Interviewer: The target is an ArnR1-like winged helix-turn-helix domain-containing protein from unclassified Theionarchaea.

Target sequence: MVTEDDFFQVLGAKDTMKILEYLNQHGGGFYTDLTEVTNTFTVNMRLRELLLFNLIQDHELENGEKWYSLTEKGQQIVELMKDLVKLVGRCSNG

Starting minibinder: DDDEEEIYKAARKEGLKKAEKFIEEYFREKADDEEMDEDELEELISKAFQVFLRTFFAVIRALS

In silico complex, binder last:
Amino acid sequence: MVTEDDFFQVLGAKDTMKILEYLNQHGGGFYTDLTEVTNTFTVNMRLRELLLFNLIQDHELENGEKWYSLTEKGQQIVELMKDLVKLVGRCSNG
Amino acid sequence: DDDEEEIYKAARKEGLKKAEKFIEEYFREKADDEEMDEDELEELISKAFQVFLRTFFAVIRALS
């Protein structure tokens, strides 16, 4: 069972943020695309967790490959991440 | 509906406020002469996002 602390740790991990940003920039991605963002072990764990949290969704294409994309909730999370990146930039200059 | 949108806006506002405070304290405690490489920057963003998320969902629970 995923605890609240596990949820926050998963979403705050930099590998999670990289995966979500990739999906946002490209409108989705295949499993193999995501393994180039981080390693295979991490991708397997993060995809399972992100699906469980309903932040991403999978679509099975006609050729049997799965396409991963952001849900509406996932898109909201990415927008919040972008706000934080901007905030860090402003604070680092000060 | 409209109530859910207002709760989201309040949670986002408070979450960003707490994350900003965390980031400002981080730079205040950082050595004056230390430059930040990409790995350190990514870790700071990750930690700030965790602060945001904890605050965001606490507000959601309080207002729901």

Every structure and binding effect discussed here is computed rather than measured.

The first trial puts histidine in place of the binder's Arg61, which forms a salt bridge with target Glu4. What happens to binding?

Designer: It likely stays put, so the starting design stands. His61 makes no lasting contact, and binder Glu42 also loses its bridge to target Lys18, suggesting neither bridge is essential.

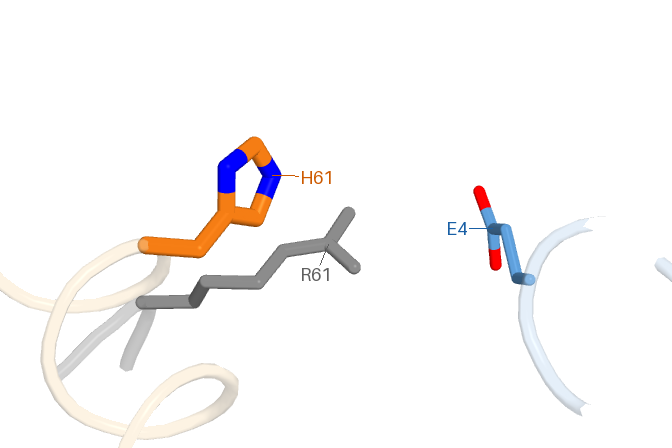
Histidine in place of Arg61 near target Glu4, with the old side chain gray, the new one orange and target residues blue. Each close-up shows one of several predicted models, with close polar atoms joined by dashes; some don't hold up in repeat predictions, and the text doesn't count them.

Interviewer: Suppose I claim that valine in place of Glu42, the partner of target Lys18, makes a better binder. Do you agree?

Designer: I disagree; predicted binding is about equal, and glutamate stays. Valine rests against target Lys14, perhaps offsetting the lost charge pair.

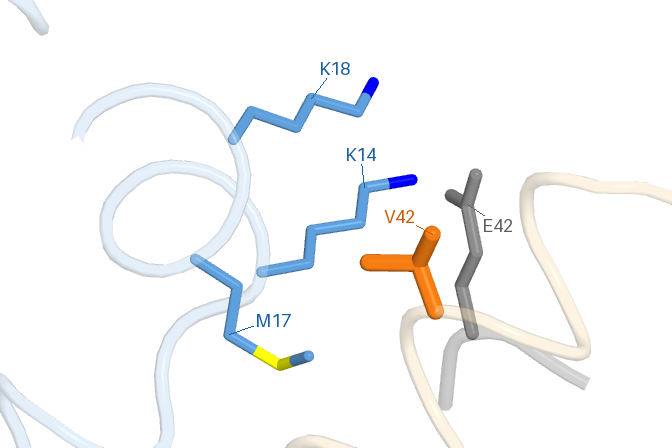
Valine in place of Glu42, with target Lys14, Met17 and Lys18.

Interviewer: Binder Ile45 touches target Met17, Val85 and Val88, while binder Phe57 meets target Phe7 and Phe8. Does valine in place of each improve, impair or maintain binding?

Designer: It likely maintains it, and neither is kept. Val45 loses target Val88 and Val57 loses target Phe7, but the remaining hydrophobic contact apparently suffices.

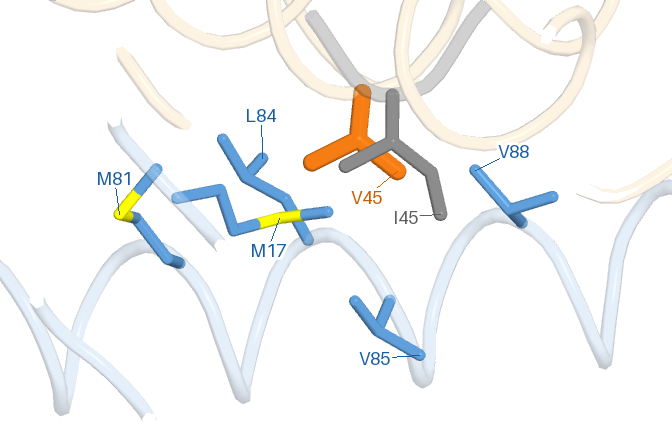
Valine in place of Ile45, with target Met17, Val85 and Val88.

Interviewer: Take valine in place of Ala19, which grazes target Leu84, and tyrosine in place of Phe57, beside target Phe7 and Phe8. Does that damage binding?

Designer: It does; predicted binding suffers, with no reliable binding pose. Crowding at 19 or a hydroxyl among the target's rings could be responsible.

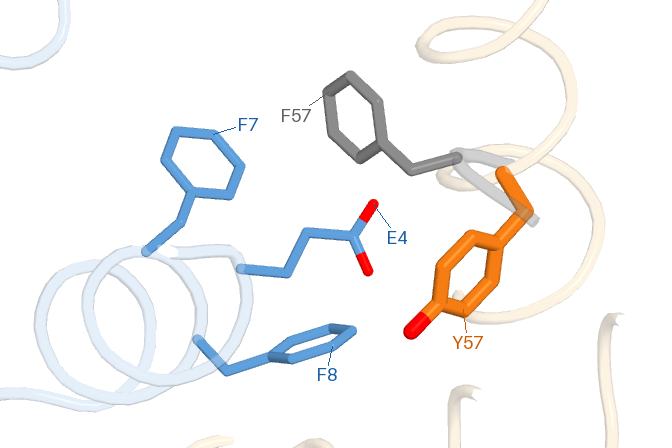
Tyrosine in place of Phe57, with target Glu4, Phe7 and Phe8.

Interviewer: Binder Ser46 hydrogen-bonds to the backbone of target Gly12. Is tryptophan in place of both Ser46 and Ala19, near target Leu84, beneficial?

Designer: No, it is predicted to be detrimental, and the binder's placement becomes uncertain. Either site may lack room for so large a ring.

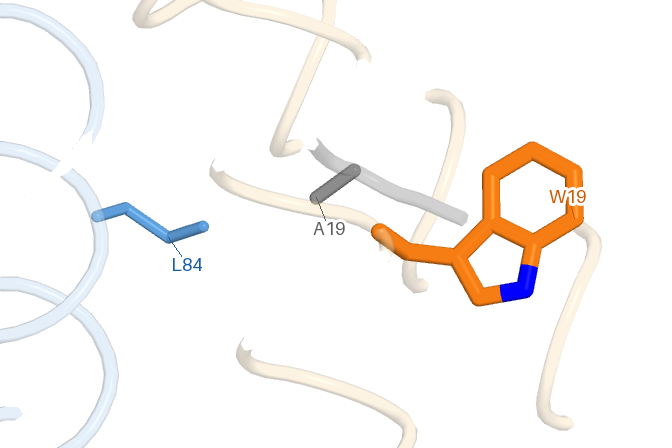
Tryptophan in place of Ala19, overlaid on the earlier pose beside target Leu84.

Interviewer: Imagine arginine in place of Phe27, which touches target Val88, Cys91 and Ser92, and aspartate in place of Phe57, against target Phe7 and Phe8. How would affinity compare?

Designer: Predicted affinity is lower, and no dependable complex emerges. Both mutations bring charge to largely nonpolar patches, where shedding water is probably costly.

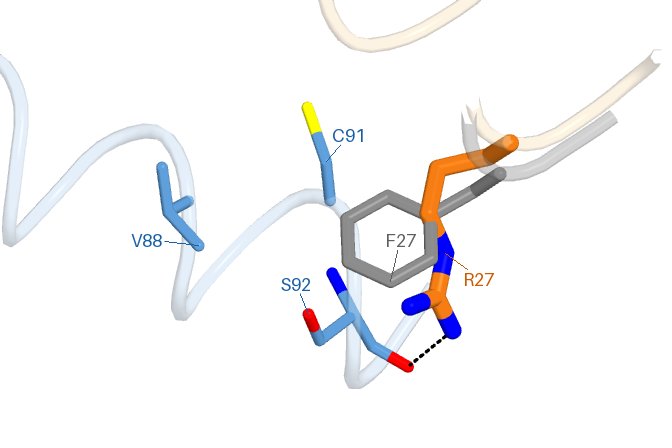
Arginine in place of Phe27, with target Val88, Cys91 and Ser92.

Interviewer: Binder Phe49 sits among target Leu11, Ile77, Met81 and Leu84. What happens with tyrosine in its place?

Designer: Binding likely goes down. There is no trustworthy pose to inspect, but this oily pocket may offer the added hydroxyl no partner.

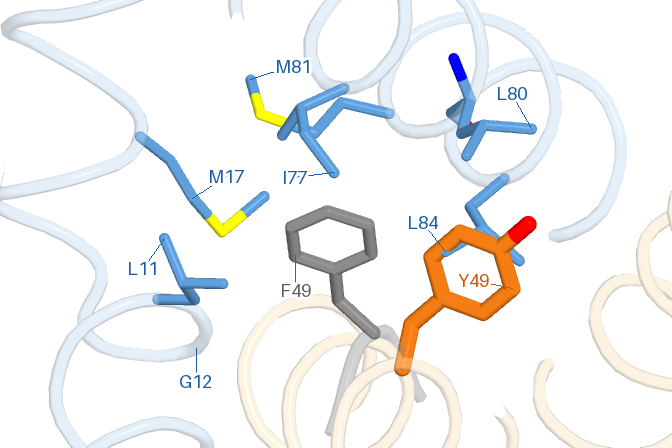
Tyrosine in place of Phe49, overlaid on the earlier pose among target Leu11, Ile77, Met81 and Leu84.

Interviewer: Glutamate in place of Phe49, in that same pocket, makes a better binder. Agree or disagree?

Designer: Disagree; it is predicted to bind worse, without a settled pose. It presumably sacrifices the ring's packing while burying a charge.

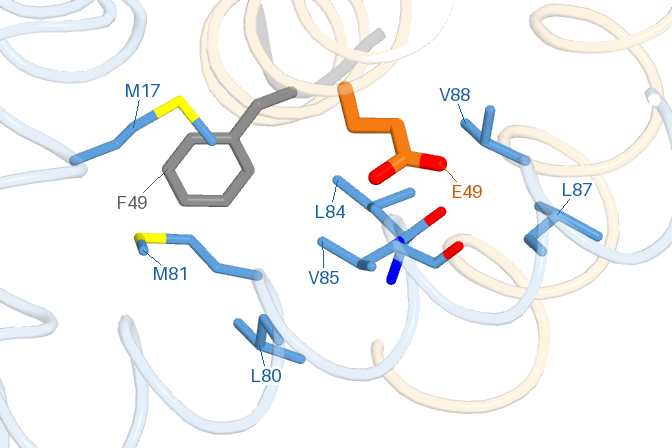
Glutamate in place of Phe49, overlaid on the earlier pose near target Met17, Met81 and Leu84.

Interviewer: Estimate the effect of asparagine in place of Tyr8, which has no stable target contact, with methionine in place of Phe57, beside target Phe7 and Phe8.

Designer: It likely impairs binding, so the start remains the best design so far. The pose is uncertain, and contacts cannot tell us which mutation matters.

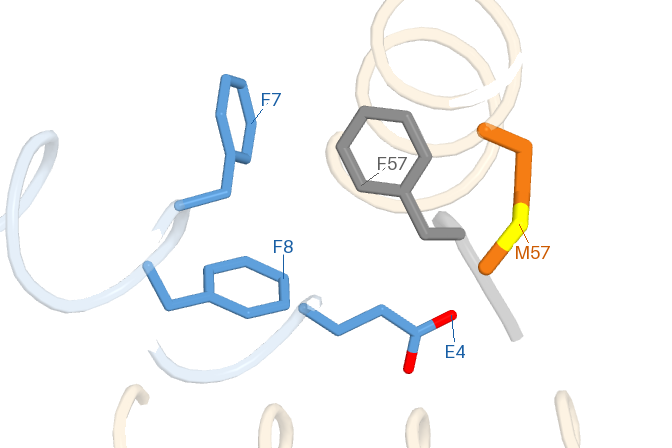
Methionine in place of Phe57, with target Glu4, Phe7 and Phe8.

Interviewer: Leu16, on the binder's first helix, only brushes target Leu84 and Leu87. Does alanine in its place damage binding?

Designer: It doesn't; predicted binding improves, making this the best design so far. Alanine just grazes target Leu87, but binder Tyr8, Gln50 and Phe52 now reach target Gln76, Phe8 and Asp83, respectively. Binder Glu42, Leu44 and Ile45 lose target Lys18, Val88 and Val85, respectively. Removing bulk may let the helices settle differently.

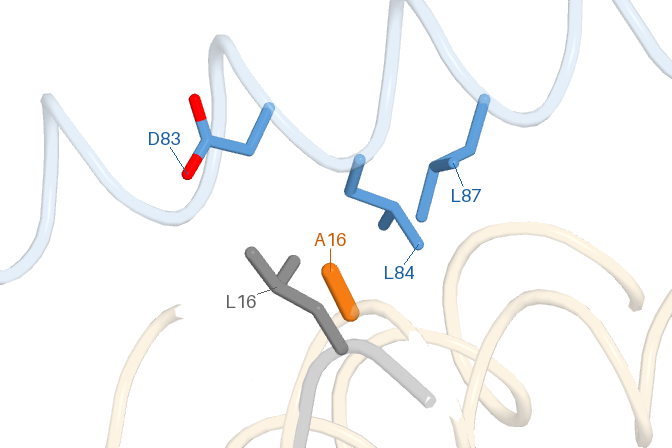
Alanine in place of Leu16, with target Asp83, Leu84 and Leu87.

Interviewer: With Ala16 carried forward, is glutamate in place of Asp2, which lacks any lasting target contact, beneficial?

Designer: No, it is predicted to be inconsequential and is not kept. Glutamate preserves the charge and also stays clear of the target.

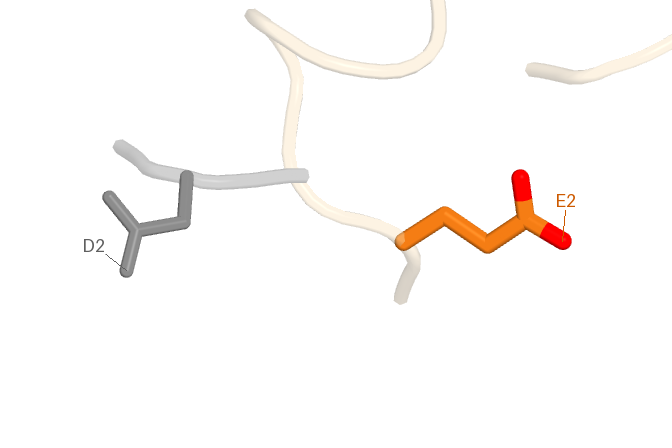
Glutamate in place of Asp2, with the old binder overlaid on the new pose and no target residue close enough to draw.

Interviewer: Binder Phe49 now touches target Met17 and Leu80 as well as its earlier neighbors. Imagine asparagine in its place. How would affinity compare?

Designer: Predicted affinity is far lower, with no convincing pose. A small polar amide probably cannot fill this hydrophobic pocket or satisfy its own hydrogen bonds there.

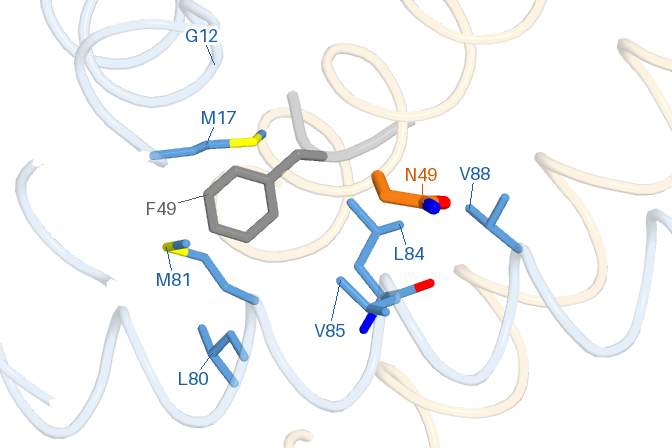
Asparagine in place of Phe49, overlaid on the earlier pose near target Met17, Leu80, Met81 and Leu84.

Interviewer: What happens with phenylalanine in place of Tyr8, against target Gln76, and leucine in place of Phe27, against target Cys91 and Ser92?

Designer: Binding likely goes down. Binder Phe8 still meets target Gln76, whereas binder Leu27 makes no sustained contact. That casts suspicion on leucine, though this trial doesn't isolate it.

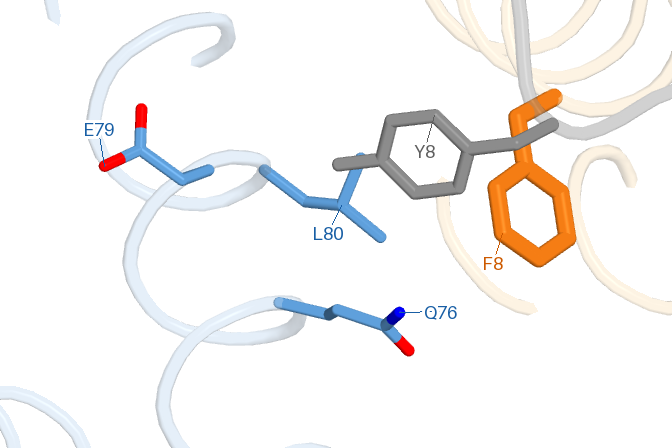
Phenylalanine in place of Tyr8, with target Gln76, Glu79 and Leu80.

Interviewer: Consider leucine in place of Glu42, now paired with target Lys14, and alanine in place of Ser46, hydrogen-bonded to target Gly12. Would you agree that makes a better binder?

Designer: No, it is predicted to bind worse. Both new side chains touch the target, and binder Asp39 takes up a bridge to target Lys14. But the hydrogen bond goes, and binder Tyr8, Phe27 and Phe52 lose contacts, so the exchange may be a net loss.

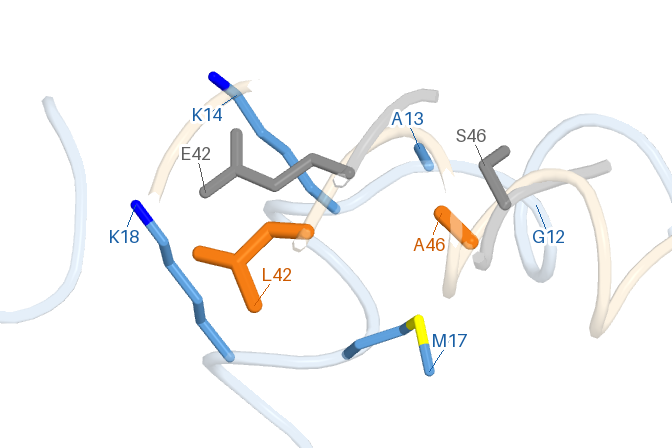
Alanine in place of Ser46 and leucine in place of Glu42, with target Gly12, Ala13 and Lys14.

Interviewer: Estimate the effect of lysine in place of Glu24, which skims target Cys91, with methionine in place of Ile45, which touches target Met17 and Val88.

Designer: It likely improves binding, and both join the best design so far. Lys24 lies against target Cys91, while Met45 leaves target Met17 and spans Leu84, Val85 and Val88. Either flexible side chain might fit that target helix better.

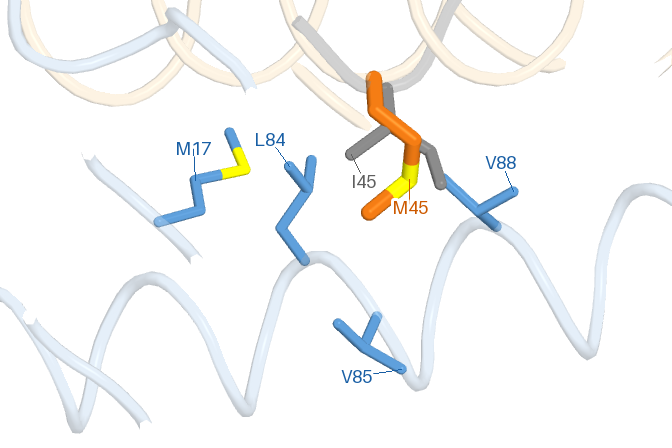
Methionine in place of Ile45, with target Met17, Leu84, Val85 and Val88.

Interviewer: Take alanine in place of the pocket residue Phe49 and glutamine in place of Phe57, which touches target Phe7, Phe8 and Ile77. Is binding damaged?

Designer: It is; predicted binding suffers greatly. Ala49 retains only target Met81, Gln57 holds no contact, and binder Ser46 loses its hydrogen bond. New contacts elsewhere apparently cannot make up for the missing rings.

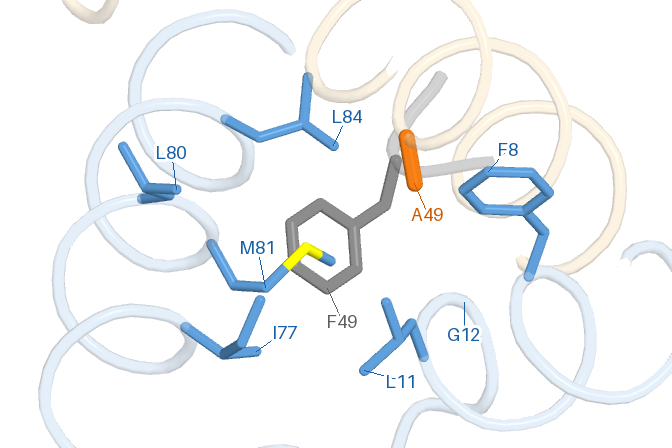
Alanine in place of Phe49, with target Leu11, Ile77, Met81 and Leu84.

Interviewer: Is it beneficial to put glutamine in place of Glu20, against target Leu87, and tyrosine in place of Phe27, against target Cys91 and Ser92?

Designer: No, it is predicted to be severely detrimental. With no reliable pose, contacts don't explain why such modest mutations cost so much.

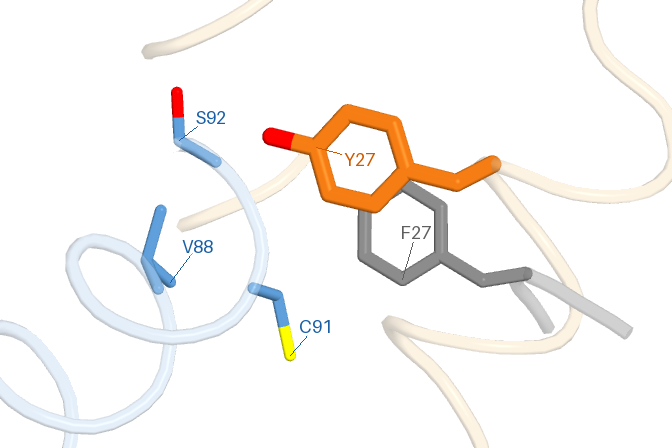
Tyrosine in place of Phe27, with target Val88, Cys91 and Ser92.

Interviewer: Imagine only phenylalanine in place of Tyr8, beside target Gln76. How would affinity compare with the best design so far?

Designer: Predicted affinity is comparable, so tyrosine stays. The ring still meets target Gln76, making the hydroxyl look dispensable. This points to binder Leu27 in the earlier pairing, although the background has since changed.

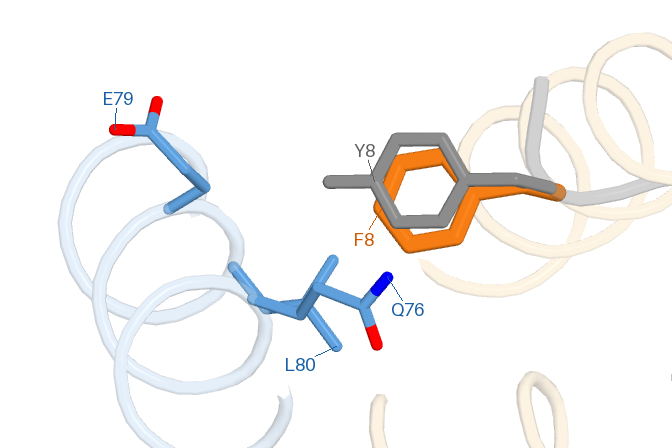
Phenylalanine in place of Tyr8, near target Gln76, Glu79 and Leu80.

Interviewer: What happens with aspartate in place of Glu42, which bridges to target Lys14, and serine in place of Ala48, which grazes target Leu84?

Designer: Binding likely goes up, and both are kept. Asp42 preserves the contact and salt bridge, while Ser48 only brushes target Leu84 and Val88. These similar contacts don't explain the gain or single out either mutation.

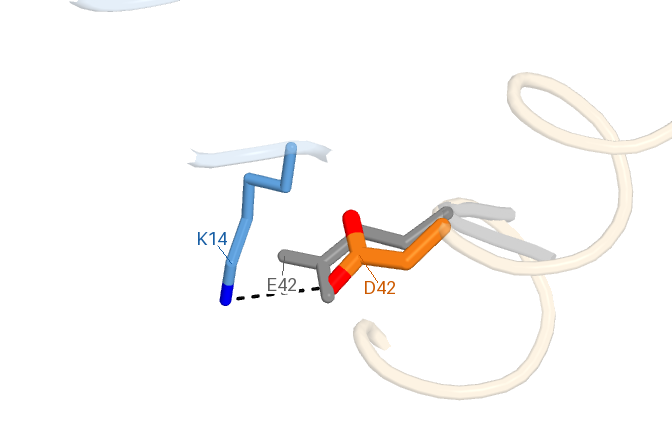
Aspartate in place of Glu42, with target Lys14.

Interviewer: Which design is best overall?

Designer: The one carrying Ala16, Lys24, Asp42, Met45 and Ser48, which is predicted to bind far better than the start and has a confidently modelled interface.

Its sequence is: DDDEEEIYKAARKEGAKKAEKFIKEYFREKADDEEMDEDELDELMSKSFQVFLRTFFAVIRALS

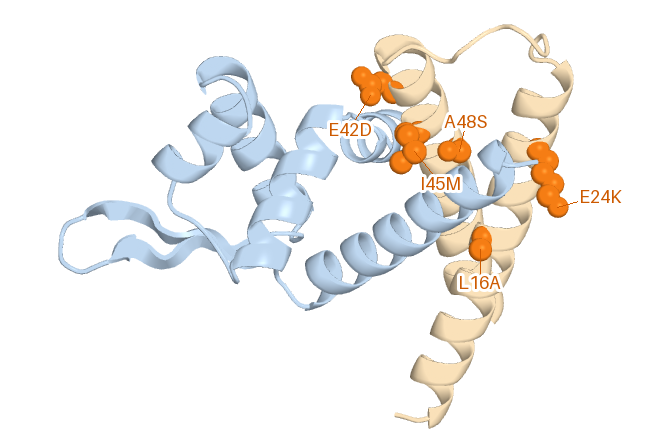
The final complex, with the target pale blue, the binder pale orange and side chains that differ from the start as orange spheres.

Interviewer: What does this target want from a binder?

Designer: The predictions favor a hydrophobic face on the binder's second helix, centered on phenylalanine at 49 in the pocket of target Leu11, Met17, Ile77, Leu80, Met81 and Leu84. Binder Met45, Phe52 and Phe56 extend that face along the target's last helix, while binder Leu53 and Phe57 cover target Phe8. Around it, the favored design keeps serine at 46 for the backbone of target Gly12 and aspartate at 42 for target Lys14, though some outer salt bridges seem dispensable.

On the binder's first helix, the predictions favor small alanine at 16, with Ile23, Lys24 and Phe27 gathered around target Cys91. They argue against polar or charged replacements at binder position 49, even tyrosine. Less certainly, because those mutations come in pairs, they discourage adding bulk at 19, replacing Phe27 or Ser46, and putting polar side chains at 57.